User: What surface does this 83-residue minibinder cover on its target, the Rhodanobacter lipoprotein with a Yx(FWY)xxD motif?

Target: MFRRVAMLLMLSGTAAAGAVPQRGAQGVLVGSGGQTLYTYDLDGSSGHSRCDGSCAVVWPPYLADSQARPIGDYSVTTRTDGSRQWAYRKHPLYLFAGDDKPGDRDGDGVNGSWHVVP

Starting binder: EEGLSEEEREERRRRRRRRENRELVEDMPYVLQLKLERLLRKMREAVRGGELRERAEEIERAERDLVESAEQYAEIVKEMEAQ

The two are predicted to dock like this:
């Protein structure tokens, strides 16, 4: 049994996680790197992400690590692949692949379904 | 419910996959536009400031990012055409 494979998979999973969201200088939710966060209307307040697979290429989930715990309006939901995603008031939170640097919010209003979180 | 046939489950999977591909096809052109505009802006700034050599790595990284997204888009379009 080769433990090297298991180690690589675990390291990959934890490298993408971020800390609890907070409000940035523009008054919208941001991740730990200052990245603008978005909600998807089809998710609603269900606490379940409907943006899986190819959707997640454009709208990567804002992941939470294994130690993340609910606090205030923030919670953690489990995606179908087992990864953990931050949510605000039960709306799963996402990044946008078109954003480049902190303060970018080019995903706001896309398809009328994606919104920053004031 | 547990009463769904395997044929019905297969049809549900096909509908989900088609929806996911359609969403990506609709959104990815906008992502590509943003990345292209970012690359062009970085090049113009480097030329205007006389820093093309100093900013080459940054420009090459932006180019690779755009190309990767374009390749993902092309692959999805191929998958949709094969359906």
């Amino acid at each position: 049994m080769f433990r090297r494979v298991a180690m690589l998979l675990m390291l990959s999973g934890t490298a993408a996680a971020g800390a609890v969201p907070q409000r940035g200088a523009q008054g919208v939710l941001v991740g730990s790197g200052g990245q603008t966060l978005y909600t998807y209307d089809l998710d609603g307040s269900s606490g379940h992400s409907r943006c899986d697979g190819s959707c997640a290429v454009v709208w990567p989930p804002y992941l939470a690590d294994s130690q993340a715990r609910p606090i205030g309006d923030y919670s953690v939901t489990t995606r179908t692949d087992g990864s953990r995603q931050w949510a605000y008031r039960k709306h799963p939170l996402y990044l946008f692949a078109g954003d480049d640097k902190p303060g970018d919010r080019d995903g706001d209003g896309v398809n009328g379904s994606w919104h920053v979180v004031p | 419910e547990e009463g769904l046939s395997e044929e019905e489950r297969e049809e549900r999977r096909r509908r989900r996959r088609r929806r996911e591909n359609r969403e990506l096809v609709e959104d990815m052109p906008y992502v590509l536009q943003l990345k292209l505009e970012r690359l062009l802006r970085k090049m113009r700034e480097a030329v205007r400031g006389g820093e093309l050599r100093e900013r080459a790595e940054e420009i090459e990284r932006a180019e690779r990012d755009l190309v990767e997204s374009a390749e993902q888009y092309a692959e999805i379009v191929k998958e949709m055409e094969a359906q």

Model: Its first helix lies across several loops and a short helical stretch, a surface mixing hydrophobic side chains, exposed backbone and acidic groups. All structures here are computed, so every effect on binding is a prediction, not a measurement.

User: Is the binder's K35M mutant predicted to bind more tightly or more loosely than the start?

Model: Far more loosely, in the model. K35, on the first helix, only grazes target A97, yet with methionine the binder has no reliable placement. So light a contact does not explain the loss.

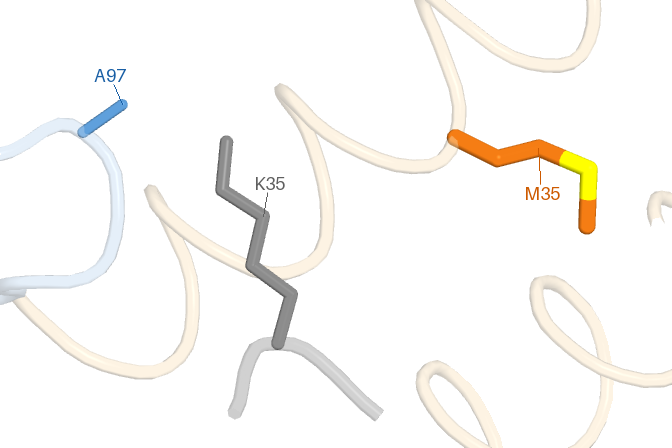
K35M near target A97, overlaid on the earlier pose, with the old side chain gray, the new one orange and target residues blue. In every panel, a dashed line is a polar contact in that particular model; only those that persist from model to model count as bonds in the text.

User: Does R38E impair predicted binding?

Model: Yes, severely. R38, on the first helix, hydrogen-bonds to the target's G98 backbone and forms a salt bridge with its D100. The mutant cannot be placed confidently, plausibly because glutamate repels that aspartate.

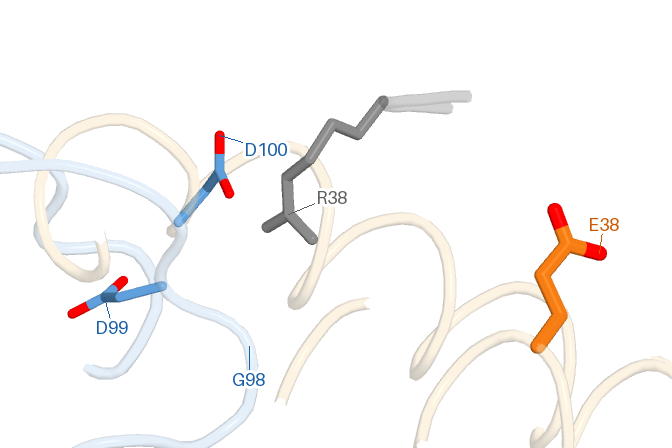
R38E overlaid on the earlier pose, beside target G98, D99 and D100.

User: Does R38Q leave predicted binding unchanged?

Model: Yes, essentially, so the starting design stays. Glutamine loses the salt bridge but keeps the other contacts with target G98 and D100. Binder K42 now pairs with that aspartate and binder N21 hydrogen-bonds to target S54, which may compensate.

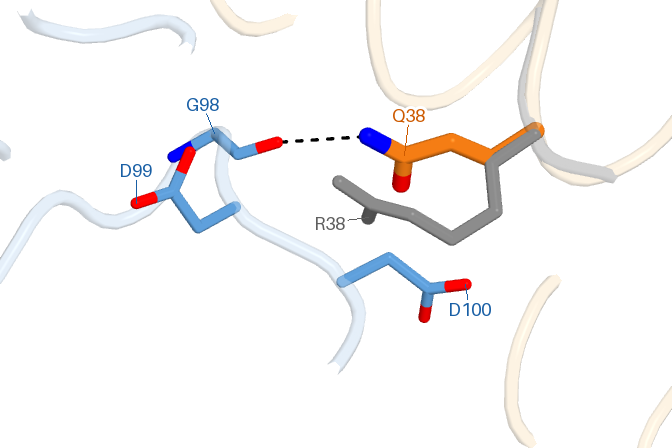
R38Q beside target G98, D99 and D100, with the old binder overlaid on the new pose.

User: Is D27I expected to be a stronger binder?

Model: Yes, it is predicted to be stronger, and becomes the best design so far. D27, on the first helix, touches target V58 and hydrogen-bonds to target W59 and N111. Isoleucine instead rests against target V110 and N111. Elsewhere, binder L24 gains contact with target C55, while binder R38 loses its backbone bond. This largely hydrophobic patch may prefer an uncharged residue.

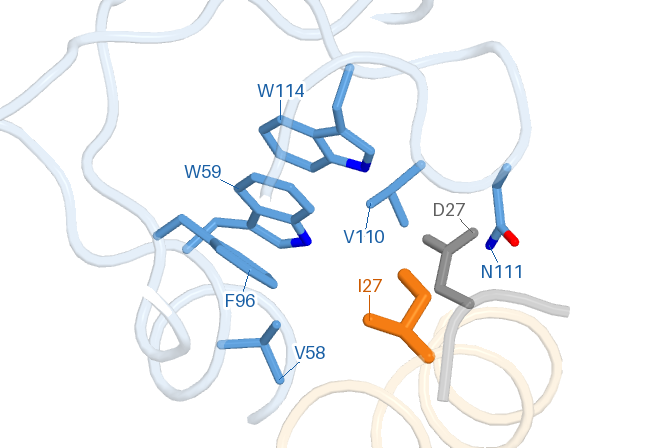
D27I among target V58, W59, V110 and N111.

User: With I27 in place, does E71R tighten or loosen modelled binding?

Model: Neither; it is predicted to bind about as well, and is not kept. On the binder's second helix, neither residue makes lasting contact with the target.

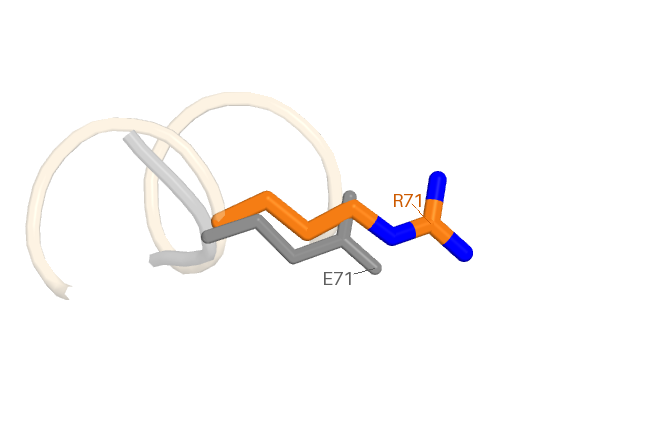
E71R, with no target residue close enough to draw.

User: Does L34H impair binding in the model?

Model: Yes, predicted binding is badly impaired. L34, on the first helix, nestles against target F96, G98 and D106, and histidine leaves no dependable bound arrangement. Its polar ring probably suits this spot less than leucine's hydrocarbon branches.

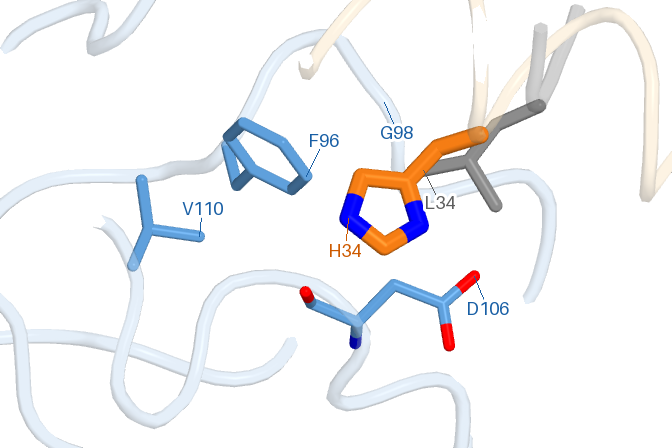
L34H beside target F96, G98 and D106.

User: Does R38Q leave predicted binding unchanged alongside I27?

Model: Yes, about unchanged, so arginine stays. Glutamine gives up the salt bridge to target D100 and gains a hydrogen bond to the target's G98 backbone, apparently an even trade.

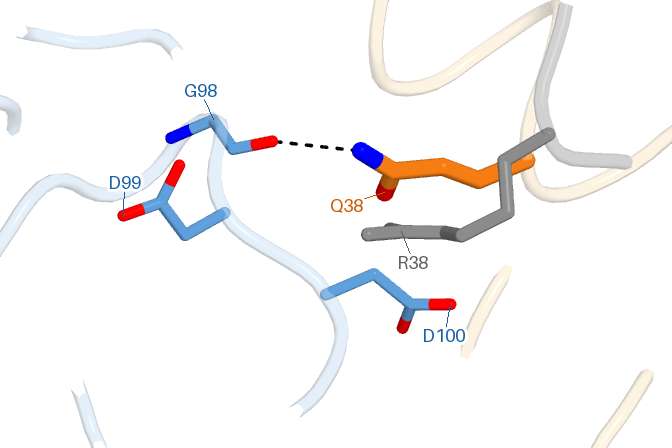
R38Q near target G98, D99 and D100.

User: Is R13E predicted to be a stronger binder?

Model: No, it is expected to bind about as well, and is set aside. This first-helix position has no persistent target contact with either charge.

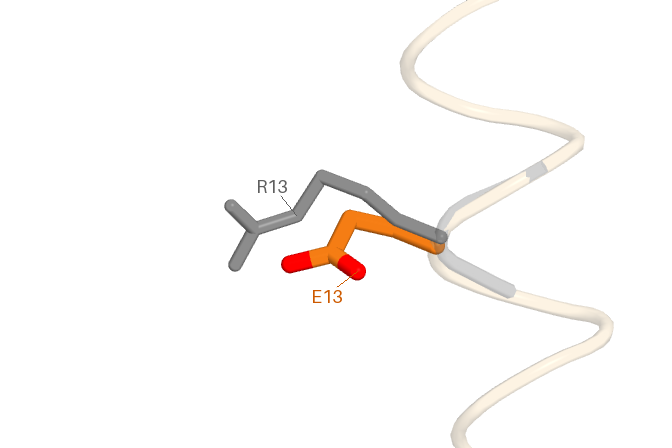
R13E, with no target residue near enough to show.

User: Does I27V bind more tightly or more loosely in the model?

Model: Neither; the prediction is similar, so isoleucine remains. Valine keeps contact with target V110 and touches target V58 instead of N111, while binder R16 approaches the like-charged target R50. Isoleucine's extra carbon seems dispensable.

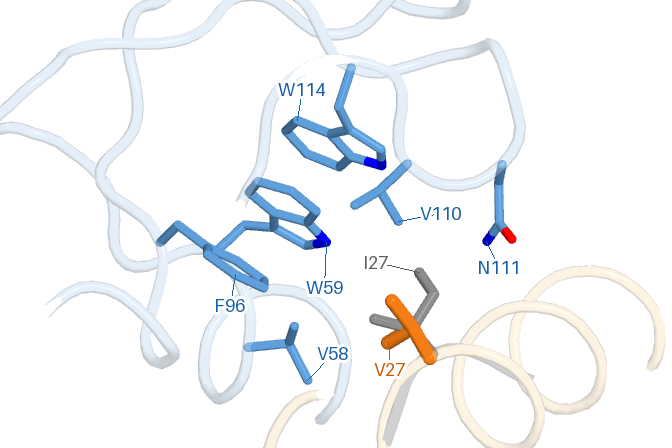
I27V among target V58, V110 and N111.

User: Does K42Y impair computed binding?

Model: No, predicted binding is left intact, though the substitution is not adopted. On the first helix, lysine's salt bridge to target D100 becomes a tyrosine hydrogen bond, and binder R41 is no longer close to the like-charged target K101. These changes may balance.

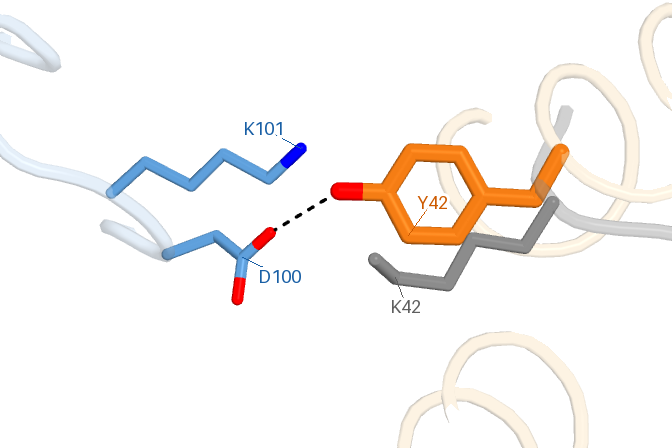
K42Y beside target D100 and K101.

User: Does M28K leave modelled binding unchanged?

Model: No, predicted binding drops sharply. M28, on the first helix, leans on target V58, and with lysine the binder's position becomes uncertain. Burying a charge against valine is probably costly.

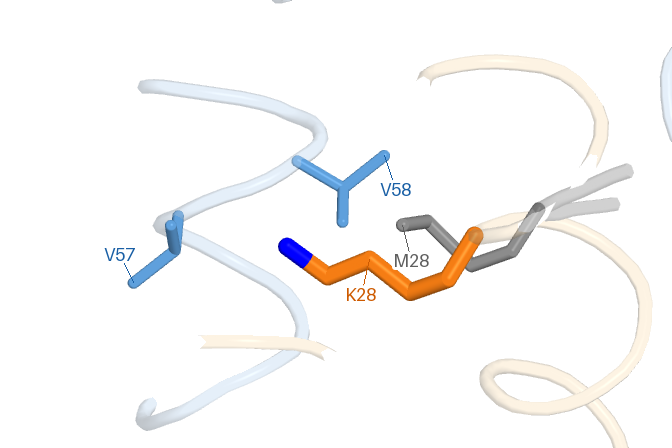
M28K beside target V57 and V58.

User: Is R38Y expected to be a stronger binder?

Model: No, it is predicted to be much weaker. Arginine lies against target D100 and pairs with its charge, whereas tyrosine yields no convincing complex. Since glutamine is tolerated, the bulky ring is a likelier cause than the lost charge.

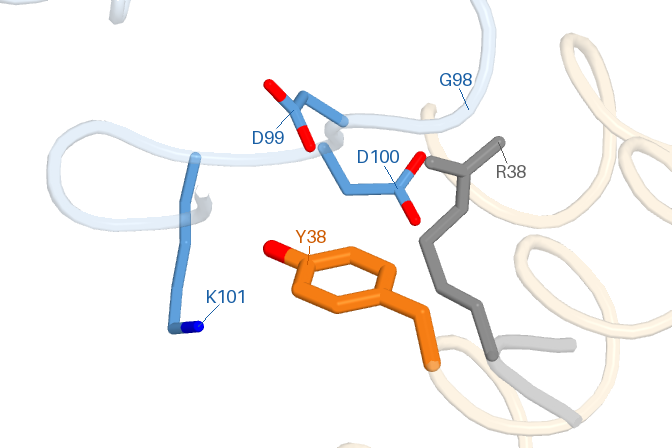
R38Y near target G98, D100 and K101.

User: Is I27A predicted to bind more tightly or more loosely?

Model: More tightly, by prediction, making it the best design so far. Alanine only brushes target V58, V110 and N111, and binder L24 loses target C55. However, binder R19 now reaches target L42 and hydrogen-bonds to the target's R50 backbone, while binder E20 bonds to its D52 backbone. A smaller side chain may let the helix settle into these contacts.

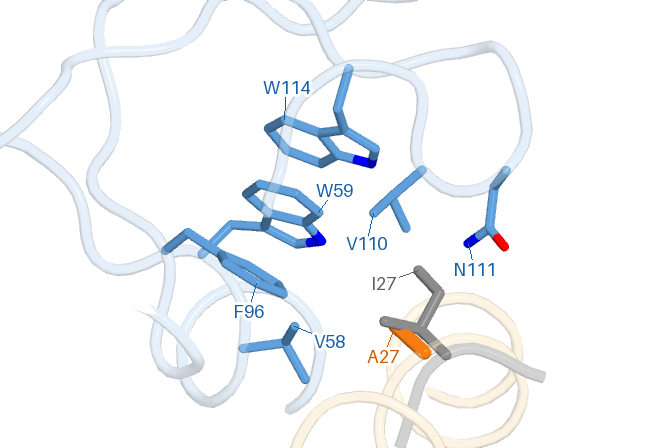
I27A among target V58, V110 and N111.

User: With A27 in place, does K42Y impair predicted binding?

Model: No, it holds about level, and lysine stays. Here lysine only skims target D100, and tyrosine's hydrogen bond to that residue brings no evident benefit.

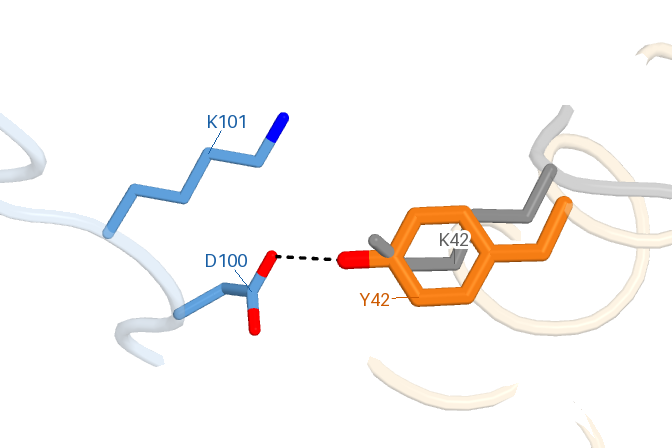
K42Y near target D100 and K101.

User: Does R38Q leave predicted binding unchanged alongside A27?

Model: No, computed binding goes up, and this becomes the best design so far. Both side chains hydrogen-bond to the target's G98 backbone and lie against its D100, so the contacts do not explain why glutamine helps in this background.

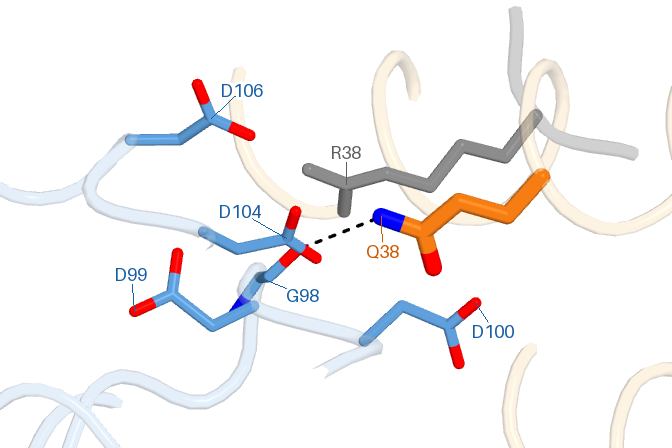
R38Q with target G98, D100 and D106.

User: Is E23D, added to that design, a stronger binder in the model?

Model: No, it is predicted to be far weaker. E23, on the first helix, hydrogen-bonds to target Y40, N111 and W114 and presses against target Y40 and C55. With aspartate, the binder sits differently and this residue touches target G53 instead. The charge is the same, so being one carbon shorter probably puts those partners out of reach.

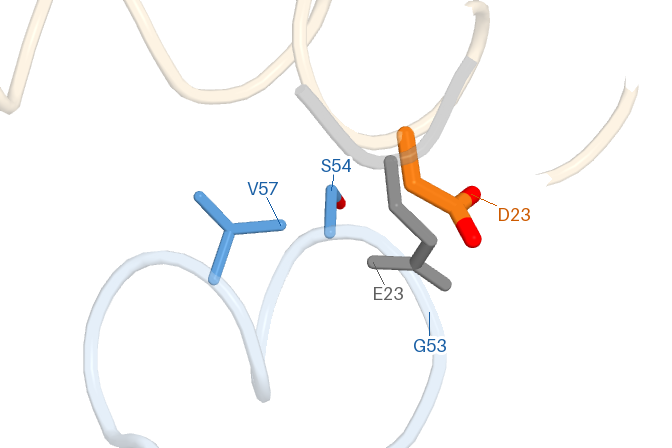
E23D near target G53, S54 and V57, with the old binder overlaid on the new pose.

User: Does Y30K tighten or loosen predicted binding?

Model: It loosens it greatly in the model. Y30, on the first helix, lies against target F96, D106 and V110 and hydrogen-bonds to that aspartate's backbone. Lysine keeps the bond but loses the packing, and binder E20 loses its bond to target D52. The aromatic ring appears to be what matters.

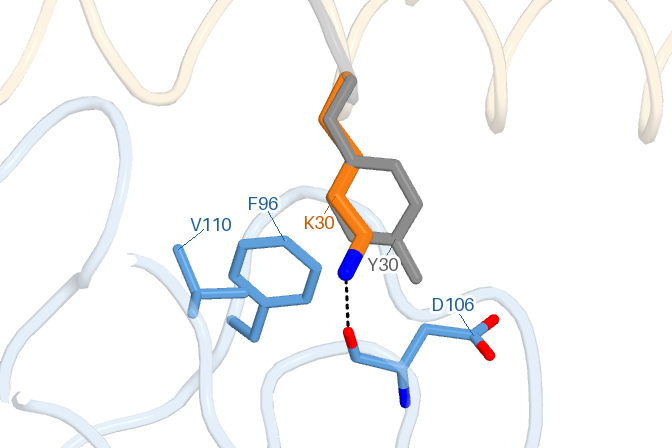
Y30K beside target F96, D106 and V110.

User: Which design fares best overall, and what does this target want?

Model: The best carries D27A+R38Q and is predicted to bind far better than the start, with a confidently modelled interface.

Final binder: EEGLSEEEREERRRRRRRRENRELVEAMPYVLQLKLEQLLRKMREAVRGGELRERAEEIERAERDLVESAEQYAEIVKEMEAQ

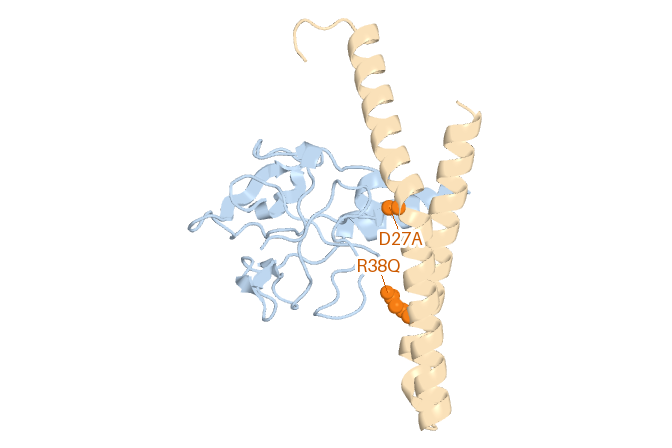
The final complex, with the target pale blue, the binder pale orange and the D27A+R38Q side chains as orange spheres.

The predictions favor an interface carried by the binder's first helix. It needs glutamate at 23 to reach target Y40, N111 and W114, tyrosine at 30 and leucine at 34 against target F96, and methionine rather than lysine at 28, near target V58. Lysine is favored at 35, where it ends up hydrogen-bonding to the target's A97 backbone.

Binder position 27 does best small and nonpolar. Position 38 suits a flexible hydrogen-bond donor, with glutamine ahead of arginine only once alanine occupies 27, so a neutral substitution can be worth retesting after another change. The substitutions at binder positions 13, 42 and 71 make little difference.

The predictions argue against shortening the binder's acid at 23, putting charged or polar replacements at 28, 30 or 34, using methionine at 35, or placing an acid or a bulky ring at 38.